# Variants of an antibody Fv against bacterial arsenate reductase

The target is bacterial arsenate reductase: MTATHCATIYHNPRCGTSRTTLQALQDAGYAPTIIEYLKTPPTRAELASLIAQAGLSVREAVRAKEALYQELKLDDPQVSDDALLDAMIAHPILINRPFVVTGKGVRLCRPADLVKEIL

The starting Fv, numbered sequentially along each chain, is: VH: QVQLVQSGAEVKKPGSSVKVSCKASGGTDIEWVSHWVRQAPGQGLEWMGIIIAIEGTAYYNQRFKGRVTITADESTSTAYMELSSLRSEDTAVYYCARLVLDGSTGRWYDVWGQGTLVTVSS VL: DIVMTQTPLSLSVTPGQPASISCRSSQSFLNSRGNSDLHWYLQKPGQSPQLLIYEVSNRDSGVPDRFSGSGSGTDFTLKISRVEAEDVGVYYCMQDGFATRTFGQGTKLEIK

Predicted complex (target, then binder):
Amino acid sequence: MTATHCATIYHNPRCGTSRTTLQALQDAGYAPTIIEYLKTPPTRAELASLIAQAGLSVREAVRAKEALYQELKLDDPQVSDDALLDAMIAHPILINRPFVVTGKGVRLCRPADLVKEIL
Amino acid sequence: QVQLVQSGAEVKKPGSSVKVSCKASGGTDIEWVSHWVRQAPGQGLEWMGIIIAIEGTAYYNQRFKGRVTITADESTSTAYMELSSLRSEDTAVYYCARLVLDGSTGRWYDVWGQGTLVTVSS
Amino acid sequence: DIVMTQTPLSLSVTPGQPASISCRSSQSFLNSRGNSDLHWYLQKPGQSPQLLIYEVSNRDSGVPDRFSGSGSGTDFTLKISRVEAEDVGVYYCMQDGFATRTFGQGTKLEIK
Repeated sequence: MTATHCATIYHNPRCGTSRTTLQALQDAGYAPTIIEYLKTPPTRAELASLIAQAGLSVREAVRAKEALYQELKLDDPQVSDDALLDAMIAHPILINRPFVVTGKGVRLCRPADLVKEIL
Repeated sequence: QVQLVQSGAEVKKPGSSVKVSCKASGGTDIEWVSHWVRQAPGQGLEWMGIIIAIEGTAYYNQRFKGRVTITADESTSTAYMELSSLRSEDTAVYYCARLVLDGSTGRWYDVWGQGTLVTVSS
Repeated sequence: DIVMTQTPLSLSVTPGQPASISCRSSQSFLNSRGNSDLHWYLQKPGQSPQLLIYEVSNRDSGVPDRFSGSGSGTDFTLKISRVEAEDVGVYYCMQDGFATRTFGQGTKLEIK
């Protein structure tokens, strides 16, 4: 009997949704690799891959609830995907969270119970 | 509600420096940016710069570059503005301001500190 | 560098009469929503500035409907349909593109 318990969570410990998602992984028997993406941000290529595998547009991966999002006028629909990616790489707080990777796929677990789709 | 409380008034001699603090209270749990604006007596508002708290990165109005340092202590939700080599023309009220999200309405609103009078006199 | 120029710099108005304040920017700054990042602030005597109008024409919460904003491109106007005693203070236009802010010089509104 083999179970895939490999998982990675792009985690912000100050975020309730991120903490709830981590707990759900642990309750399901995973010992996930925890990436604190504010300290160890993904590369541009890694972020783009996470977004694509999660089935999201780049804009859906940007955290619009940040003051910096407003200060940089990122809500403008003419802002390109490349510019949004560049902004998220320059300012990792703009990356929405938590992204979770398992053997069954990638999700942005917002709300946290979306993690169940890849357990 | 977020409130910004600034440090008290100061009297300084020319050539010295001043450091004004601006502390947020009232429940912000999100990384923040803070602007600094000053107003000389009888004069208009003058933007000095901005700090991005999580990065510690500041951008300055070029008029003040070299004399202004803006910093943040994320753990206490406090921004600081230090102005060096003070001149009599630096006599002003110094304000901090932040853009804050109202979670219930989804609207951003502007919050200003009460202002800090800095008087530079010989 | 964007320069914001207000006219007039001072305005004396009889209570109940309209007032109009112009703001001209040195550059056009229309965003993709069709609005400009142009805002109006009122600083009442002895107080911190407070937002009145955001993005040209939207009143902030609690702002009376006698205040209205209009304009596009480089030319913007704040109007007060009927001035009241509580409207005294200095009015500033402000542009806040790309995390920076630029204020106009202010327009002082007085009663009489």

All structures and binding effects here are computed, not measured.

## Light-chain Phe98Lys

Following light-chain Phe98Lys, predicted affinity stays about level with the starting design. The phenylalanine, in CDR-L3, only grazes target Glu71 and Lys73, and the lysine grazes Glu71 alone. A ring so lightly engaged probably has little to lose. The starting design remains the current lead.

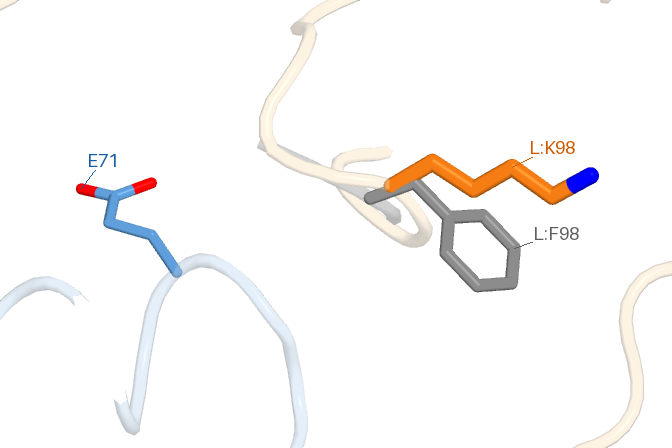
Light-chain Phe98Lys, with the old side chain gray, the new one orange and target Glu71 blue. Only one of the repeated predictions is pictured each time, with dashes for its possible hydrogen bonds; some don't hold up in repeat predictions, and the text doesn't count them.

## Light-chain Gly97Phe

After light-chain Gly97Phe, the Fv is predicted to bind much as before. This CDR-L3 glycine brushes target Lys73, whereas the phenylalanine finds no lasting partner. Elsewhere, heavy-chain Val33 gains packing against target Leu68, while light-chain Ser32 loses it against target Gln78. The change is not kept.

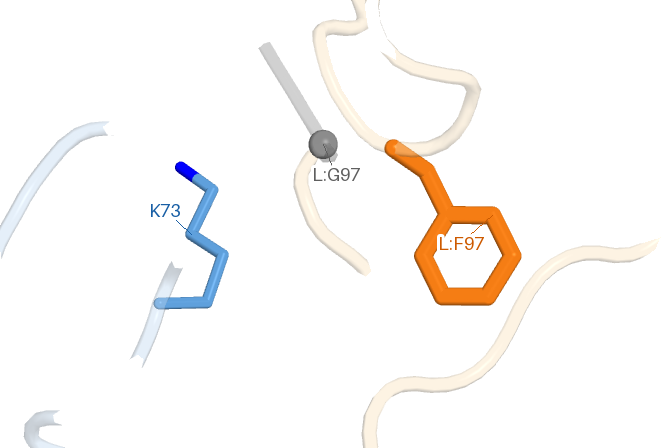
Light-chain Gly97Phe beside target Lys73.

## Heavy-chain Glu31Ser

The heavy-chain Glu31Ser mutant shows better predicted binding. The glutamate, in CDR-H1, rests against target Ile93; the serine instead hydrogen-bonds to target Glu66. A short hydroxyl side chain plausibly suits this spot because it can donate a hydrogen bond to a carboxylate that another acid would repel. This mutant becomes the current lead.

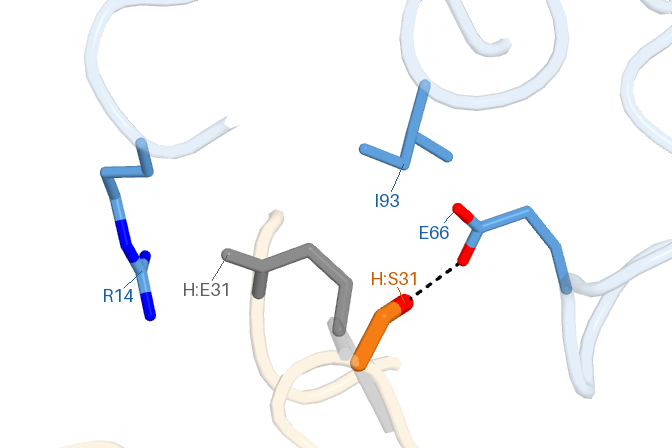
Heavy-chain Glu31Ser with target Arg14, Glu66 and Ile93.

## Heavy-chain Gly103Glu

With heavy-chain Gly103Glu, computed affinity is maintained. Neither residue at this CDR-H3 position holds a steady contact with the target, so the added charge has no evident partner in this model. Light-chain Ser32 loses its packing against target Gln78. The current lead stands.

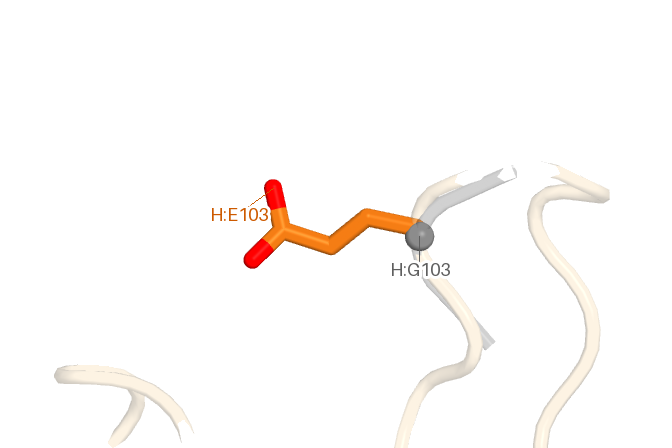
Heavy-chain Gly103Glu, with no target residue near enough to draw.

## Heavy-chain Ser31Phe

After heavy-chain Ser31Phe, the Fv is expected to bind far more loosely. Phenylalanine lacks the hydroxyl that bonds to target Glu66, and its ring may be too bulky for the site. The mutant cannot be placed reliably on the target, so this explanation rests on chemistry alone. Serine stays.

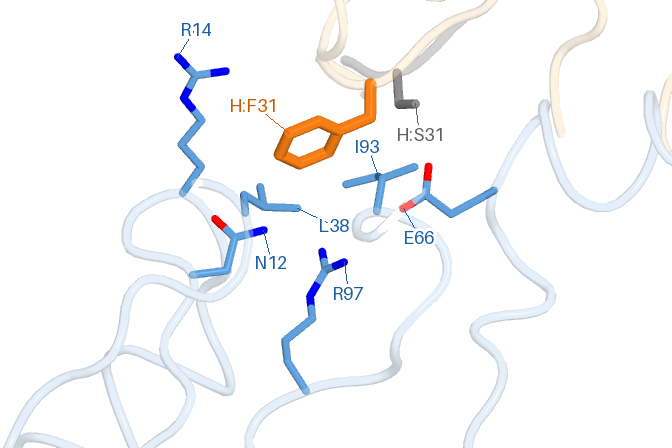
Heavy-chain Ser31Phe among target residues including Arg14, Leu38, Glu66 and Ile93.

## Heavy-chain Leu99Tyr

The heavy-chain Leu99Tyr mutant shows much poorer predicted binding. This CDR-H3 leucine lightly touches target Ala67, Gln70 and Glu71, and tyrosine still brushes Ala67 and Glu71. So small a difference does not explain the loss, though a rigid ring might disturb the loop's shape. Leucine is retained.

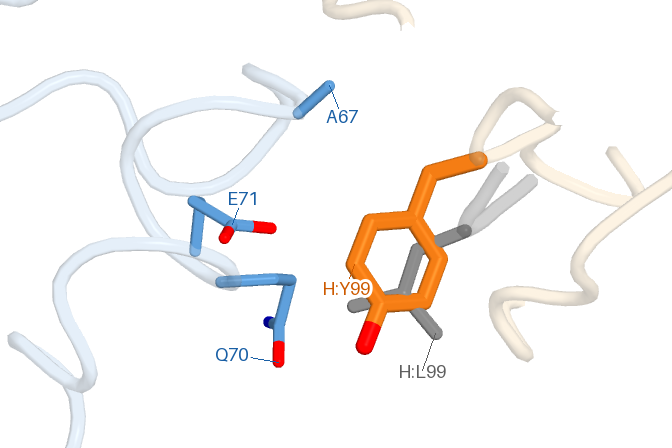
Heavy-chain Leu99Tyr with target Ala67, Gln70 and Glu71.

## Heavy-chain Ile30Asp + heavy-chain Gly103Glu + light-chain Phe98Lys

Following heavy-chain Ile30Asp + heavy-chain Gly103Glu + light-chain Phe98Lys, predicted affinity increases. In CDR-H1, Ile30 grazes target Arg14, while the aspartate has no steady contact. Heavy-chain Glu103 now just reaches target Lys65, and light-chain position 98 has no steady contact before or after. Heavy-chain Trp108 gains a hydrogen bond to target Gln70.

The added acids may complement nearby positive charges on the target. Gly103Glu and Phe98Lys each make little difference alone, but Ile30Asp is not tested separately, so the credit belongs to the combination. All three enter the current lead.

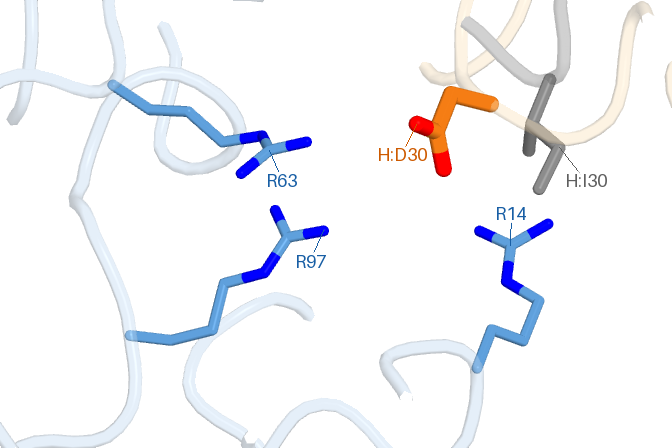
Heavy-chain Ile30Asp with target Arg14, Arg63 and Arg97.

## Light-chain Ser36Lys

After light-chain Ser36Lys, modelled binding is about the same. The CDR-L1 serine has no stable contact, and the lysine only skims target Lys73, a like charge. Light-chain Asp37 loses its packing against that target lysine, while light-chain Ala99 gains packing against target Glu71, perhaps an even trade. The change is dropped.

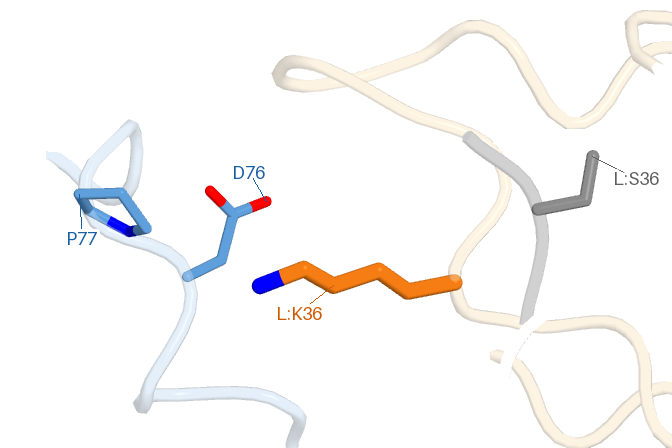
Light-chain Ser36Lys with target Asp76 and Pro77.

## Heavy-chain Ser31Lys

The heavy-chain Ser31Lys mutant shows far poorer computed binding. In the current lead, the serine bonds to target Glu66 and lies against target Ile93; lysine keeps neither contact, although its charge could complement the glutamate. With glutamate, phenylalanine and lysine all ranking below serine, this position appears to need a small polar residue. Serine stays.

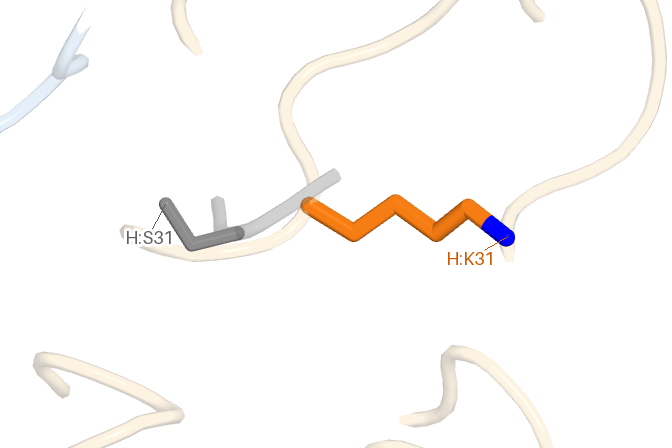
Heavy-chain Ser31Lys, with the old binder overlaid on the new pose and no target residue near enough to draw.

## Light-chain Ala99Leu

With light-chain Ala99Leu, predicted affinity rises above that of the current lead. There, the CDR-L3 alanine only grazes target Glu71. Leucine nestles against target Glu71 and Leu72 and forms a backbone-to-backbone hydrogen bond with Glu71. Its larger nonpolar surface probably seats the loop more snugly on this helix.

Light-chain Asp37 also gains a salt bridge to target Lys73, and light-chain Lys98 settles against target Leu72, though heavy-chain Trp108 loses its hydrogen bond to target Gln70. The change is carried forward.

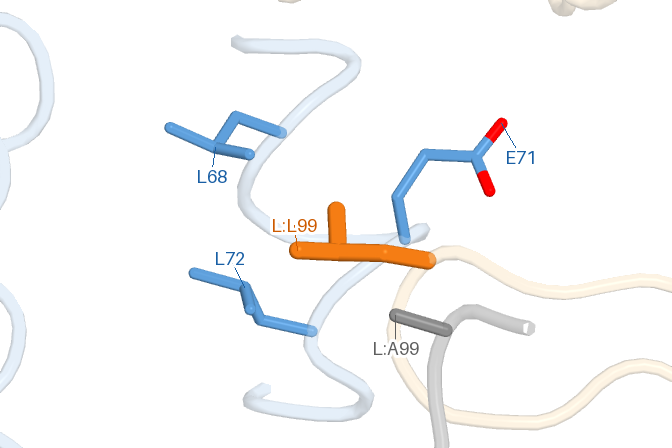
Light-chain Ala99Leu with target Leu68, Glu71 and Leu72.

## Light-chain Asn31Arg

After light-chain Asn31Arg, the Fv is expected to bind as before. Both side chains at this CDR-L1 position merely brush target Asp76, so opposite charges in proximity need not form a useful pair. Light-chain Arg33 does gain a salt bridge to target Asp75, without evident benefit. The current lead stands.

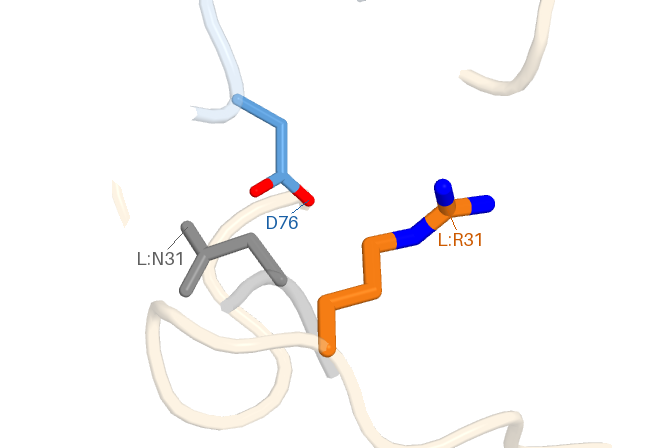
Light-chain Asn31Arg beside target Asp76.

## Light-chain Leu99Pro

The light-chain Leu99Pro mutant shows much weaker predicted binding. Proline loses the packing against target Glu71 and Leu72 and the backbone hydrogen bond, and the salt bridge from light-chain Asp37 to target Lys73 goes too. Proline has no backbone NH and restricts the chain's geometry, so it may reshape the loop as well as remove leucine's reach. Leucine is retained.

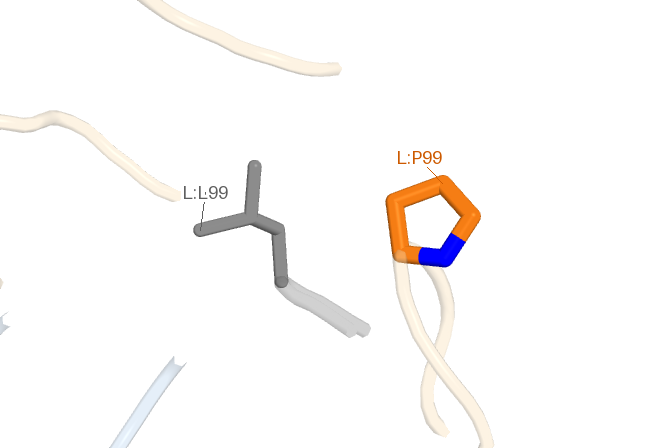
Light-chain Leu99Pro, with the old binder overlaid on the new pose and no target residue near enough to draw.

## Heavy-chain Asp110Leu + light-chain Phe29Leu + light-chain Asn31Tyr

Following heavy-chain Asp110Leu + light-chain Phe29Leu + light-chain Asn31Tyr, computed affinity holds roughly steady. The first two positions, in CDR-H3 and CDR-L1, have no lasting target contact either way. The tyrosine grazes target Asp76, as asparagine does, and also Lys73.

Light-chain Asp96 and Lys98 gain contacts with target Lys73, while heavy-chain Val33, His35 and Leu101 lose packing against target Leu68, Glu71 and Lys65, respectively. These shifts may cancel. None of the changes is kept.

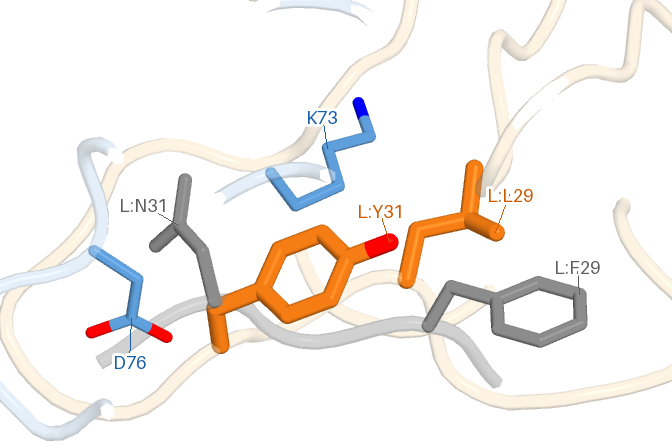
Light-chain Asn31Tyr + Phe29Leu with target Lys73 and Asp76.

## Heavy-chain Tyr59Asp + heavy-chain Trp108Arg + light-chain Lys98Ala

After heavy-chain Tyr59Asp + heavy-chain Trp108Arg + light-chain Lys98Ala, the Fv is predicted to bind far more loosely. The CDR-H3 tryptophan lies across target Lys65, Glu66, Ala67 and Gln70. Arginine keeps the packing against Glu66 and Ala67 but meets the other two through hydrogen bonds involving backbone atoms. Heavy-chain position 59 loses a faint touch on target His91, and light-chain position 98 trades packing against target Leu72 for a brush with Glu71.

Despite some new packing elsewhere, heavy-chain Leu101 also loses its packing against target Lys65, and light-chain Leu99 its backbone hydrogen bond. Removing the broad indole ring is a plausible cause, but no mutant isolates it. All three changes are discarded.

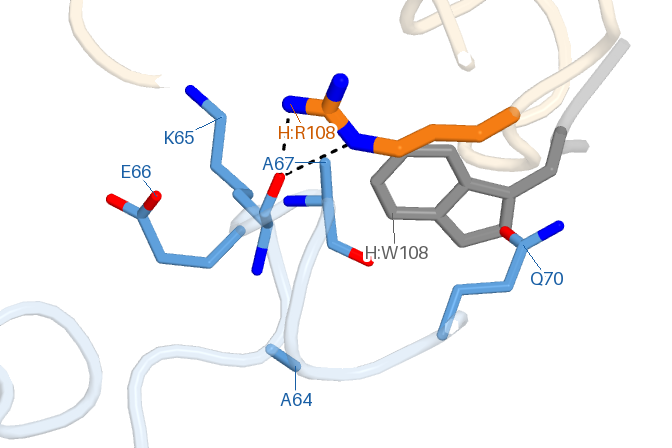
Heavy-chain Trp108Arg with target Ala64, Lys65, Glu66, Ala67 and Gln70.

## Heavy-chain Glu55Thr

The heavy-chain Glu55Thr mutant shows poorer modelled binding. This CDR-H2 glutamate both hydrogen-bonds to target His91 and leans against it, while threonine makes no steady contact. Threonine is polar too, but probably too short to reach the histidine. Glutamate stays.

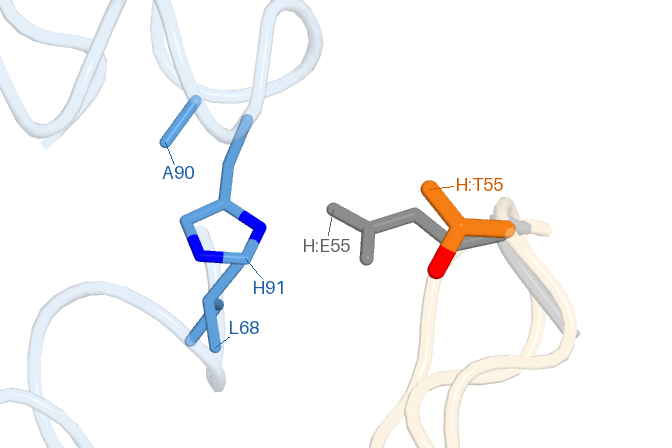
Heavy-chain Glu55Thr with target Leu68, Ala90 and His91.

## Heavy-chain Ile50Trp

With heavy-chain Ile50Trp, predicted affinity is essentially maintained. The CDR-H2 isoleucine skims target Glu71, whereas tryptophan presses against target Leu68 and Glu71, and further packing appears at target Gln70 and Asp76. However, light-chain Lys98 loses its packing against target Leu72, and light-chain Leu99 loses its backbone hydrogen bond. The extra bulk seems to exchange one set of contacts for another, and is not kept.

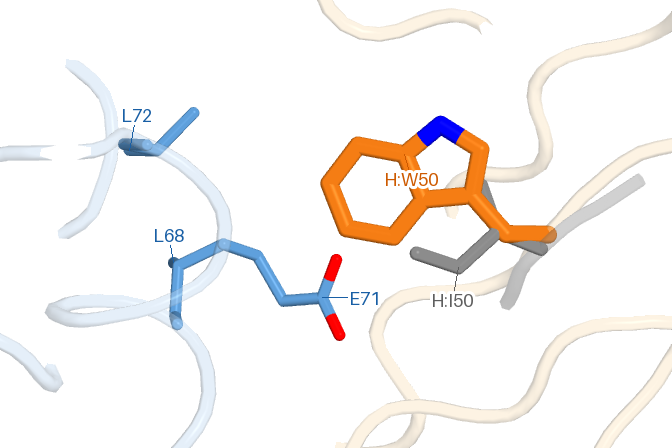
Heavy-chain Ile50Trp with target Leu68, Glu71 and Leu72.

## Heavy-chain Tyr59Val

After heavy-chain Tyr59Val, the Fv is expected to bind about as well as the current lead. The CDR-H2 tyrosine has only a glancing contact with target His91, and valine has no steady one, suggesting that the ring contributes little. The current lead is unchanged.

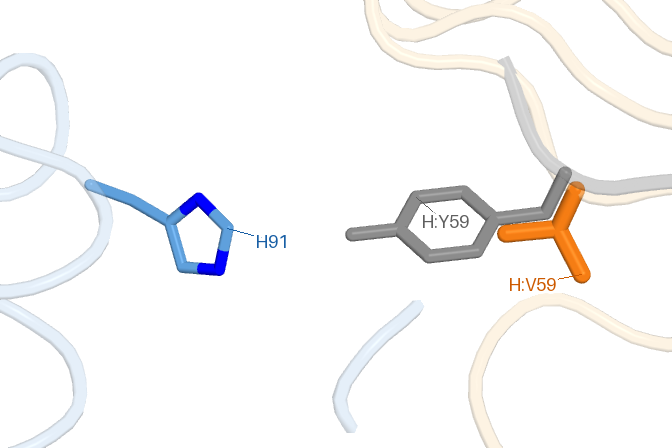
Heavy-chain Tyr59Val beside target His91.

## The final design

The best design overall carries heavy-chain Ile30Asp + Glu31Ser + Gly103Glu and light-chain Phe98Lys + Ala99Leu. It is predicted to bind far better than the start, and its interface is modelled with confidence.

Its sequence is: VH: QVQLVQSGAEVKKPGSSVKVSCKASGGTDDSWVSHWVRQAPGQGLEWMGIIIAIEGTAYYNQRFKGRVTITADESTSTAYMELSSLRSEDTAVYYCARLVLDESTGRWYDVWGQGTLVTVSS VL: DIVMTQTPLSLSVTPGQPASISCRSSQSFLNSRGNSDLHWYLQKPGQSPQLLIYEVSNRDSGVPDRFSGSGSGTDFTLKISRVEAEDVGVYYCMQDGKLTRTFGQGTKLEIK

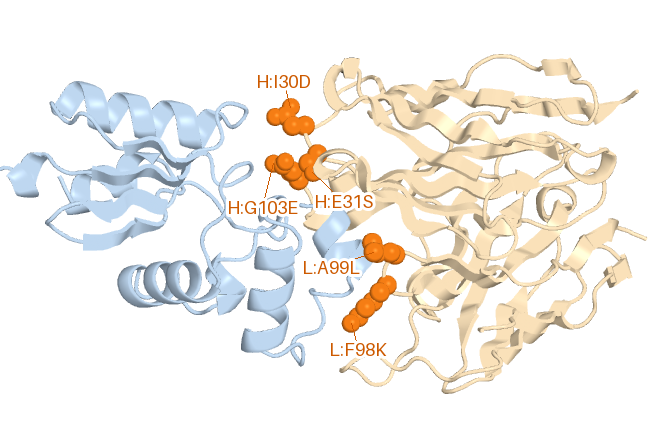
The whole final complex, with the target pale blue, the binder pale orange and side chains that differ from the start as orange spheres.

## What this target wants from a binder

The predictions favor nonpolar packing along the target's largely helical stretch from Lys65 to Leu72. Heavy-chain Trp108, Leu101, Val33 and Ile52 cover much of it, and light-chain Leu99, preferred over alanine and proline, covers target Glu71 and Leu72. Heavy-chain Ile54 adds packing against target Ile93.

Around this patch, they favor polar side chains of suitable length: a small serine at heavy-chain 31 for target Glu66, and a longer glutamate at heavy-chain 55 for target His91. The final model also has hydrogen bonds from heavy-chain His35 to target Glu71 and from light-chain Ser32 to target Asp76. Acids meet the target's basic loop residues: light-chain Asp37 and Asp96 pair with target Lys73, heavy-chain Glu103 with target Lys65, and heavy-chain framework Glu74 with target Arg14, although no mutant demonstrates the separate value of these pairs.

The predictions disfavor large side chains at heavy-chain 31, tyrosine at heavy-chain 99, proline at light-chain 99 and shortening heavy-chain Glu55 to threonine. Less certainly, they argue against replacing heavy-chain Trp108. Bulk or charge added singly at the fringe, as at light-chain 31, 36 or 97, brings no predicted gain.